The target was a YqcC-like domain-containing protein from Vibrio.

Target sequence: MNTVQISTHIENLKRALQQQALWESTPPSSQALSSDQPFAYDTLEPHQWLQWVFIVRIEALILAGQPLPTGFELSPYFEEVWKDDESKAKVLAAVSAIDKAFSSC

Starting antibody Fv, numbered sequentially along each chain: VH: QVQLQQSGPRLVRPSQTLSLTCAISGDSVSSQFGRWSWIRQSPSRGLEWLGRTYYRSSWQNDYAVSVKSRITVNPDTSRNQFTLQLNSVTPEDTALYYCARSDIGNLFDLLQYWGQGTLVTVSS VL: QSALTQPASVSGSPGQSITISCTGTSSDVEGYDYVSWYQQHPDKAPKVLLYDNSERASGVSSRFSGSKSGNTASLTISGLQAEDQADYHCSSSDSNGYFVFGGGTKLTVL

Backbone model:
Amino acid sequence: MNTVQISTHIENLKRALQQQALWESTPPSSQALSSDQPFAYDTLEPHQWLQWVFIVRIEALILAGQPLPTGFELSPYFEEVWKDDESKAKVLAAVSAIDKAFSSC
Amino acid sequence: QVQLQQSGPRLVRPSQTLSLTCAISGDSVSSQFGRWSWIRQSPSRGLEWLGRTYYRSSWQNDYAVSVKSRITVNPDTSRNQFTLQLNSVTPEDTALYYCARSDIGNLFDLLQYWGQGTLVTVSS
Amino acid sequence: QSALTQPASVSGSPGQSITISCTGTSSDVEGYDYVSWYQQHPDKAPKVLLYDNSERASGVSSRFSGSKSGNTASLTISGLQAEDQADYHCSSSDSNGYFVFGGGTKLTVL
């Protein structure tokens, strides 16, 4: 897996979240972040999971030189929860690019 | 909340096909999030993942190398269930069989929901 | 080989801490970087305790903790209680992304 390529896709996702006003300055509570439900759908908004769970985790793995995960898919969830929502279009595109980048590794 | 309920025969003769069913409540077998697995447990081999089925644009299957030539895992969307078929069984296939669900939202695979288990004996 | 190795049994007295190891023994180690732990009481299905080496599942006591160093993951139970008597299984993914389990460890509370 090419970590430089993955880092670029992560930065594009962060930029998309910022451009669509979905980047937050204050983290959710530790209890909300500790959900064991898929995408923390019971405690987090979809964009919060991307910023505070997914991006945090992937960047930490890259920084530590640790293996990246290969068992996840983002698009099925995010395309469903944001279907017909044009204000999420840039984030959806970034999510799709991430899924493609991880599947080609 | 997701619940898994197993059914199927508890005695199978050698060379026959072992067939088990896992009924799903609280989710759909065709959910874009779930992956539906069969696992077995025996004293000699412990827990052993056998295979899974899941829906991603079309139905997908992954099978453990040890059983790949004999196993089929099939969804049944009309009954909201999935089945295990293991062909040409021997006494070595005697085990406690579990169905389980994992989720694409877990970055590293995790079997979070389990059925109650079905002890299957393969004996003459 | 890709197998995960656990001790067959461990024991401890109430109030003590015990540790259960889970070691990948294959040179094919790229598939065993992240370990989950399951607790299984007699006649019950396994239940998730820990995932991602150290993350506790919802509702799991802080007496259960996990770590990983090199090819060895560890489950530690502090303040051992009678209800902790169970089988404990480690799990990871192999290089194909398929689940692999350790042989299981029977914990006896004396």

All structures and binding outcomes described here were computed rather than measured.

In the starting Fv, which served as the template, VH F108M reduced predicted binding. VH F108, in CDR-H3, had rested against P69 in a target loop. Aromatic rings stack well on proline, and a flexible methionine may have been a poor substitute for that flat face, but the design could not be placed on the target reliably enough to tell. The change was dropped.

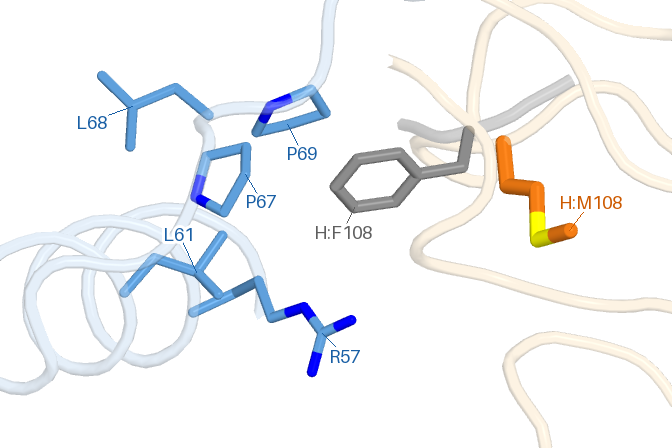
VH F108M beside target R57, L61, P67, L68 and P69, with the old side chain in gray, the new one in orange and target residues in blue. Dashes in these pictures mark polar contacts in a single prediction; the text follows the consensus of the predictions, so the two can differ.

The predicted effect of VH D103F was weaker binding. In the template, this CDR-H3 aspartate lay against target P38. Although phenylalanine can pair with proline, it added considerable bulk and removed a charge, either of which might have disturbed the loop. No dependable model of the complex emerged, and the aspartate was kept.

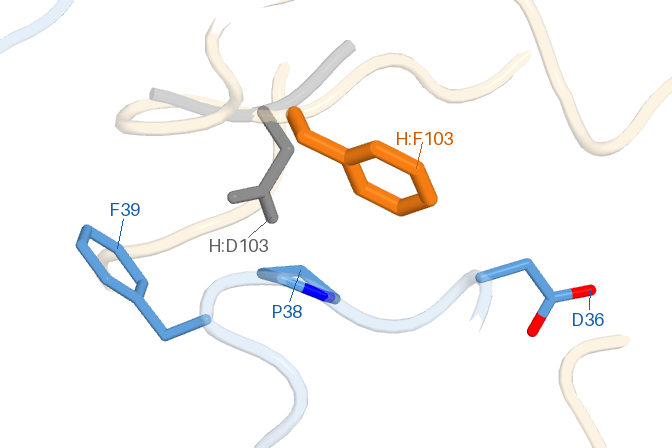
VH D103F with target D36, P38 and F39.

VH L107G lowered the computed affinity. This CDR-H3 leucine had contacted target F54 and R57, both helical, together with the loop residues P69 and F72. Glycine left no side chain to fill that space and probably loosened the backbone as well. The binding mode of the design was uncertain, and the template stood.

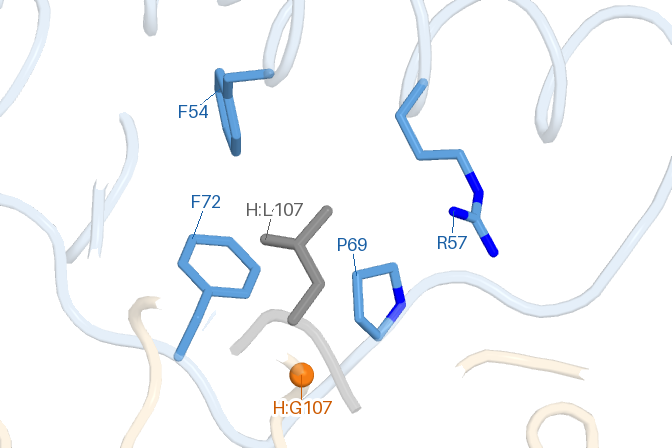
VH L107G, laid onto the pose of the template, with target F54, R57, P69 and F72.

With VH Q112D, the Fv was expected to bind the target less strongly. The CDR-H3 glutamine had only grazed target D36, so lost packing explained little. Placing a carboxylate near another acid could have caused repulsion, although the design gave no trustworthy structure in which to check this. Glutamine was retained.

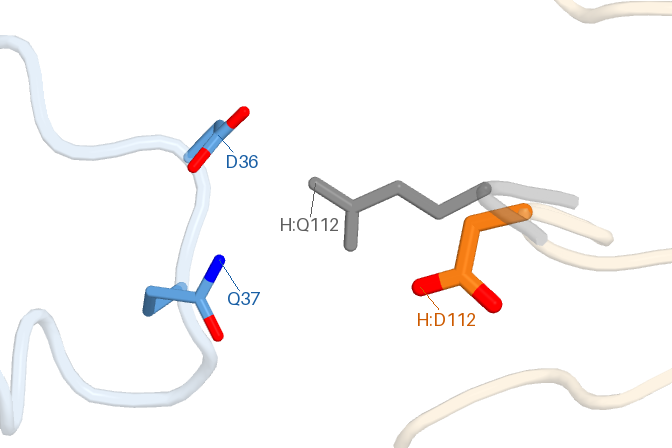
VH Q112D near target D36 and Q37.

VL D52L was examined next, and modelled binding was diminished by it. The aspartate, in CDR-L2, had formed a salt bridge with target R57. Leucine has a similar branched shape but no charge, which suggested that the ion pair mattered. Its own contacts could not be established, and the change was discarded.

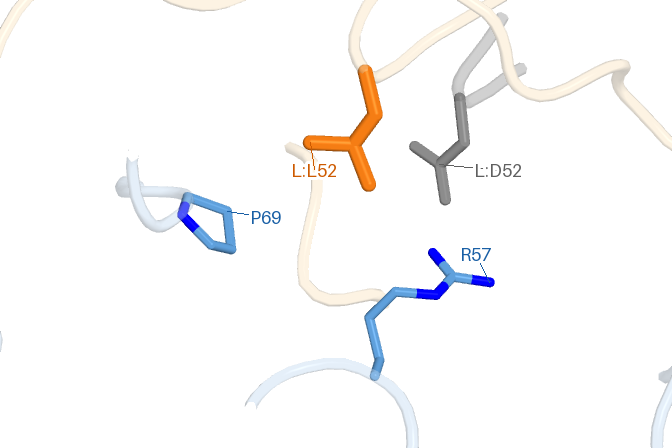
VL D52L with target R57 and P69.

The VH F108V design was predicted to bind the target worse. Valine is shorter than phenylalanine and may have failed to reach target P69, though its placement remained unresolved. Taken with methionine, it implied that hydrophobicity alone was insufficient here and that the ring was preferred. VH F108 stayed in the template.

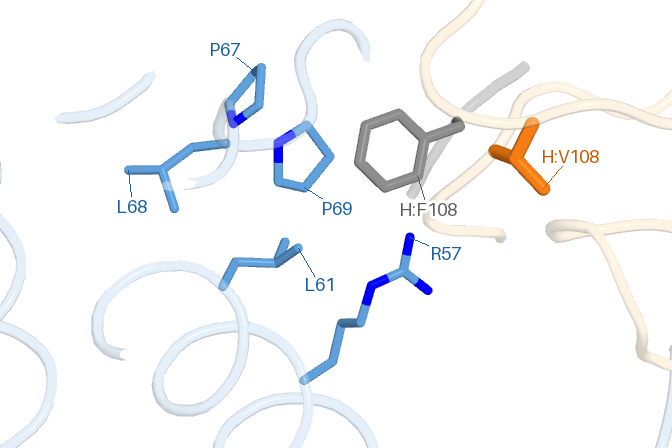
VH F108V with target R57, L61, P67, L68 and P69.

In the same template, VH L107I reduced predicted binding. Isoleucine preserved the size and hydrophobicity of the leucine that had sat among target F54, R57, P69 and F72, but moved the branch point next to the backbone. The design had no well-defined position on the target and was set aside. Since both glycine and an isomer fell short, the site appeared to depend on the particular shape of leucine.

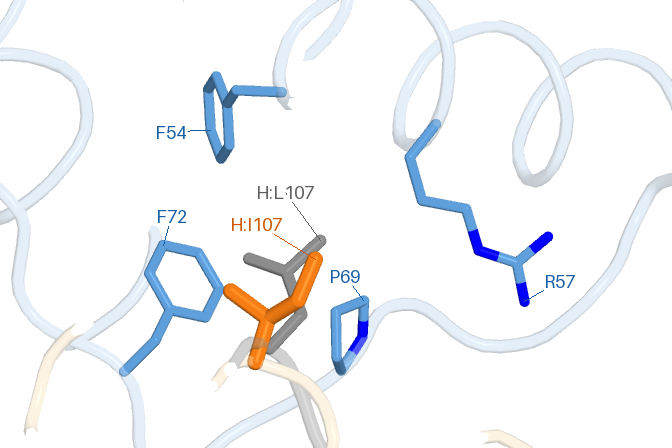
VH L107I among target F54, R57, P69 and F72.

The expected effect of VH I104L/VL D33G was that binding weakened. VH I104, in CDR-H3, had packed against target F39, E73 and P76 and shared a main-chain hydrogen bond with target E73. VL D33, in CDR-L1, had touched target P67. The new complex was too uncertain to interpret, and this design alone could not assign the loss to either change. Neither was carried forward.

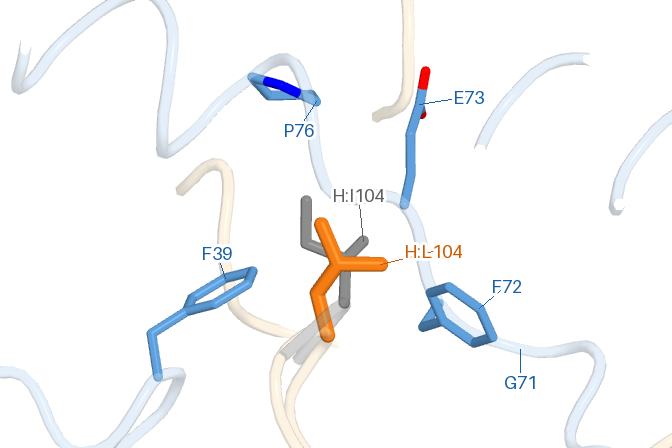
VH I104L, from the paired change, with target F39, G71, F72, E73 and P76.

VH I104L on its own lowered the computed affinity. The contacts of leucine again could not be determined. The β-branched isoleucine may have fitted better between target F39 and P76, or helped hold the backbone in position to bond with target E73. This change was therefore sufficient for a loss, while the effect of VL D33G remained unknown. The template was unchanged.

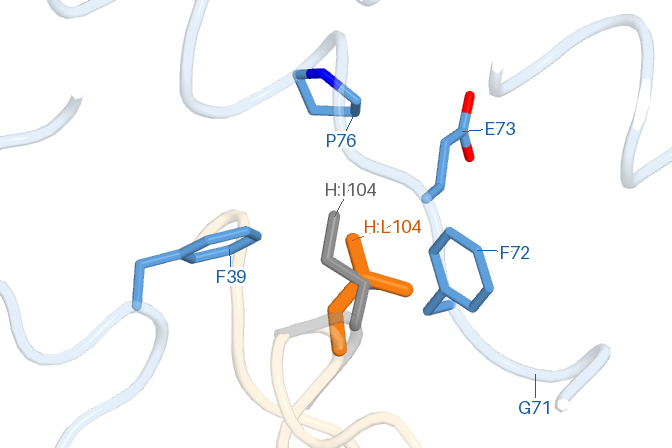
VH I104L as a single change, with target F39, G71, F72, E73 and P76.

Carrying VH F33I, the Fv was expected to bind the target more strongly. The CDR-H1 phenylalanine had leaned on Y77 in a target helix, whereas isoleucine contacted P38 in a target loop. A smaller aliphatic side chain may have settled more easily at this site, although exchanging one contact for another did not fully explain the gain. This design became the template.

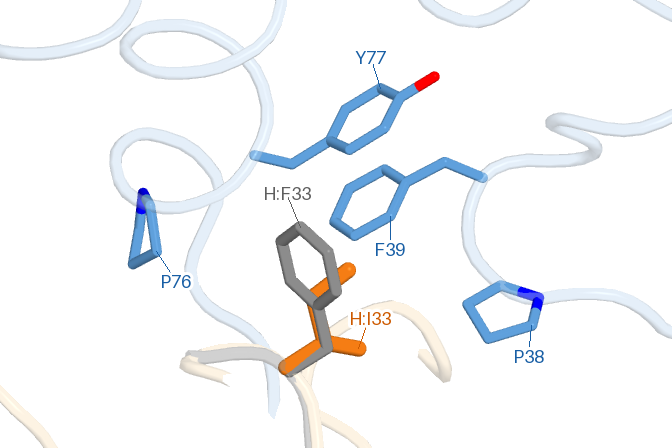
VH F33I with target P38, F39, P76 and Y77.

VH G34L was then examined, and predicted binding was greatly enhanced by it. Neither glycine nor leucine at this CDR-H1 position made a persistent contact with the target. The neighbouring VH I33, however, gained packing against target F39, P76 and Y77, while VH R35 lost its hydrogen bond to the backbone of target G71. The effect thus seemed indirect: leucine probably restricted or repositioned the loop so that VH I33 met a broader nonpolar surface. The template now carried VH F33I/G34L.

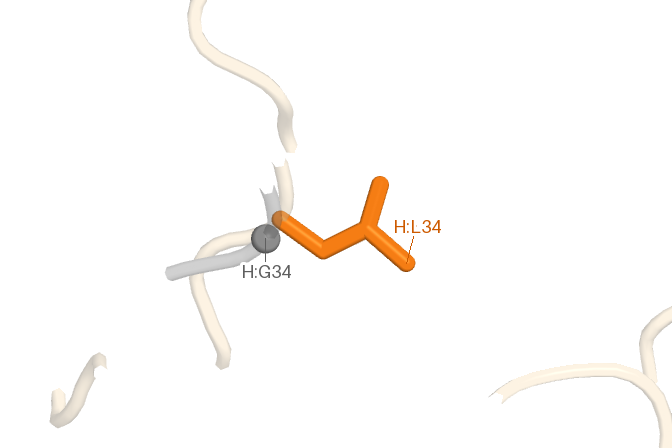
VH G34L, with no target residue close enough to be drawn.

The VL A57Y/S58Y design was predicted to bind about as well as the template. In CDR-L2, VL A57 had made no lasting contact, and VL S58 had only brushed target D36. After the changes, VL Y57 lightly touched target D36, and VL Y58 lay against target S34 and D36. Elsewhere, the hydrogen bond of VH Y113 moved from target Q37 to D36, and VH R56 lost its packing on target E73. Aromatic contact with this polar loop may have been worth little, or may have been offset by that loss. Neither tyrosine was kept.

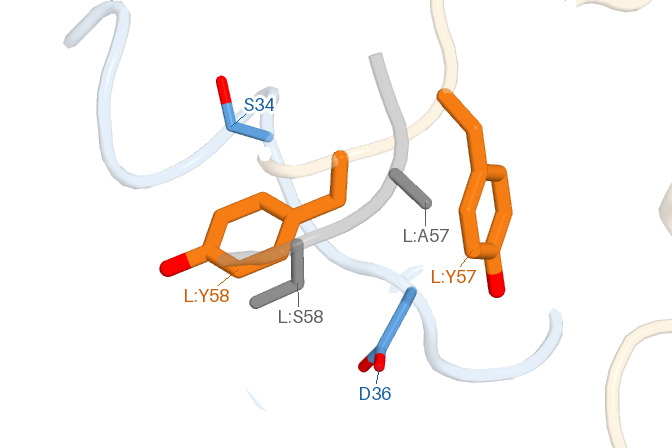
VL A57Y/S58Y beside target S34 and D36.

In this template, VH Q32K left modelled binding essentially unaltered. The CDR-H1 glutamine had made marginal contact with target P76, whereas lysine formed a salt bridge with target E80. The hydrogen bond between VH Y113 and target Q37 was lost. Ion pairs near solvent often barely repay the cost of shedding water and fixing a long side chain, which may have applied here. The change was not adopted.

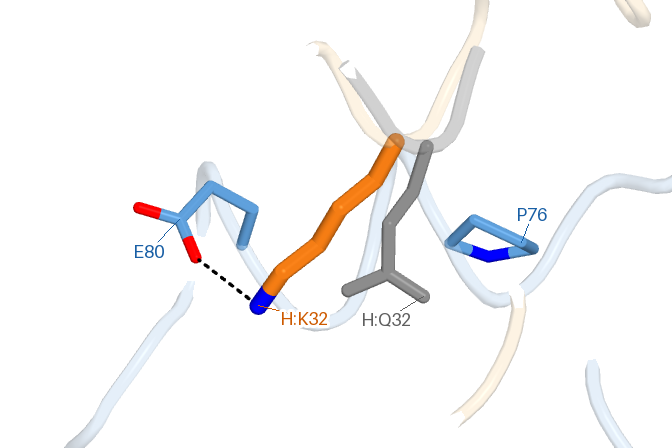
VH Q32K with target P76 and E80.

The predicted effect of VL S58R was that binding became neither stronger nor weaker. Arginine replaced the glancing contact of serine with a salt bridge to target D36. Neither this pairing nor the earlier tyrosine-containing design had brought a benefit, suggesting that the position tolerated varied side chains but gained little from them. Serine was retained.

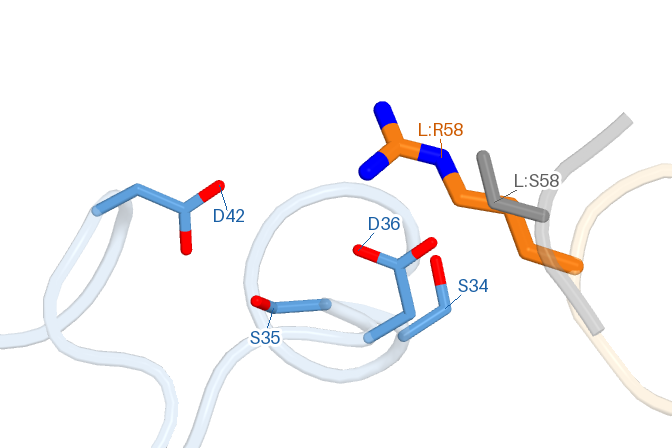
VL S58R near target S34, S35, D36 and D42.

VH D109P/VL S93L raised the computed affinity. In CDR-H3, the aspartate had scarcely reached target G71, whereas proline packed against it. In CDR-L3, the serine had lacked any stable target contact, and leucine lightly touched target T70 and G71. VH G105 also gained a main-chain hydrogen bond with target F39, VH N106 bonded to the backbone of target D36, and VH F108 added packing on target R57, although VH I104 lost its contact with target F39. Proline may have stiffened CDR-H3 in a complementary shape, and leucine may have supported it, but neither change was tested alone. Both were carried forward.

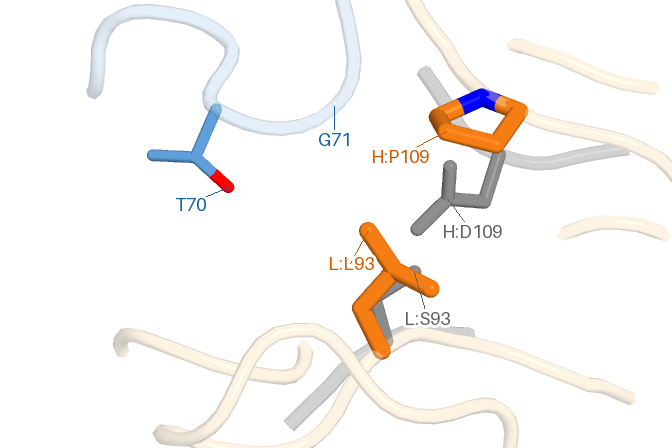
VH D109P/VL S93L with target T70 and G71.

The best design overall combined VH F33I/G34L/D109P with VL S93L. It was predicted to bind far better than the starting Fv, and its interface was modelled with confidence.

Final sequence: VH: QVQLQQSGPRLVRPSQTLSLTCAISGDSVSSQILRWSWIRQSPSRGLEWLGRTYYRSSWQNDYAVSVKSRITVNPDTSRNQFTLQLNSVTPEDTALYYCARSDIGNLFPLLQYWGQGTLVTVSS VL: QSALTQPASVSGSPGQSITISCTGTSSDVEGYDYVSWYQQHPDKAPKVLLYDNSERASGVSSRFSGSKSGNTASLTISGLQAEDQADYHCSSLDSNGYFVFGGGTKLTVL

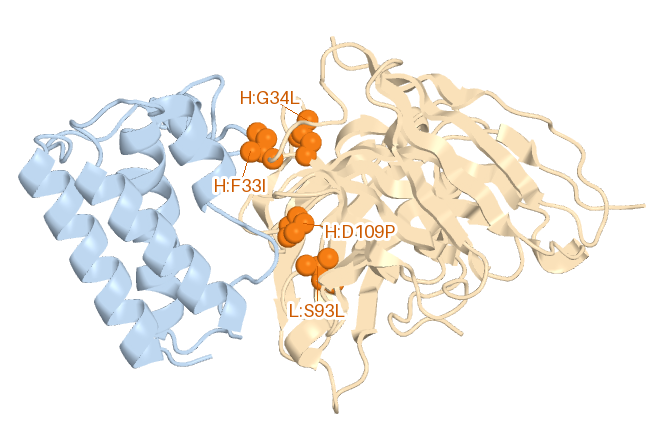
The whole final complex, with the target in pale blue, the Fv in pale orange and the side chains that differ from the start as orange spheres.

Taken together, the predictions favored an interface centred on CDR-H3, with closely fitted hydrophobic side chains. These were isoleucine at VH 104 against target F72, E73 and P76, leucine at VH 107 among target W49, F54, R57, P69 and F72, and phenylalanine at VH 108 against target R57 and P69. Hydrogen bonds from VH I104, G105 and N106 to the target backbone accompanied this packing in the final design, and proline at VH 109 with leucine at VL 93 was favored as a pair. In CDR-H1, the preference was for isoleucine at VH 33, facing target P38, F39, Y41, P76 and Y77, with leucine rather than glycine beside it at VH 34.

Among polar positions, the predictions favored keeping an acid at VL 52 opposite target R57, aspartate at VH 103 next to target P38, and neutral glutamine at VH 112, which hydrogen-bonded to target D36 in the final model. VH R56 formed a salt bridge with target E73, but was never varied. The changes to avoid were substitutions of the hydrophobic CDR-H3 anchors, even conservative ones, a bulky ring at VH 103, loss of the charge at VL 52, and an acid at VH 112. Extra salt bridges from VH 32 or VL 58, and tyrosines at VL 57 and 58, offered no predicted advantage.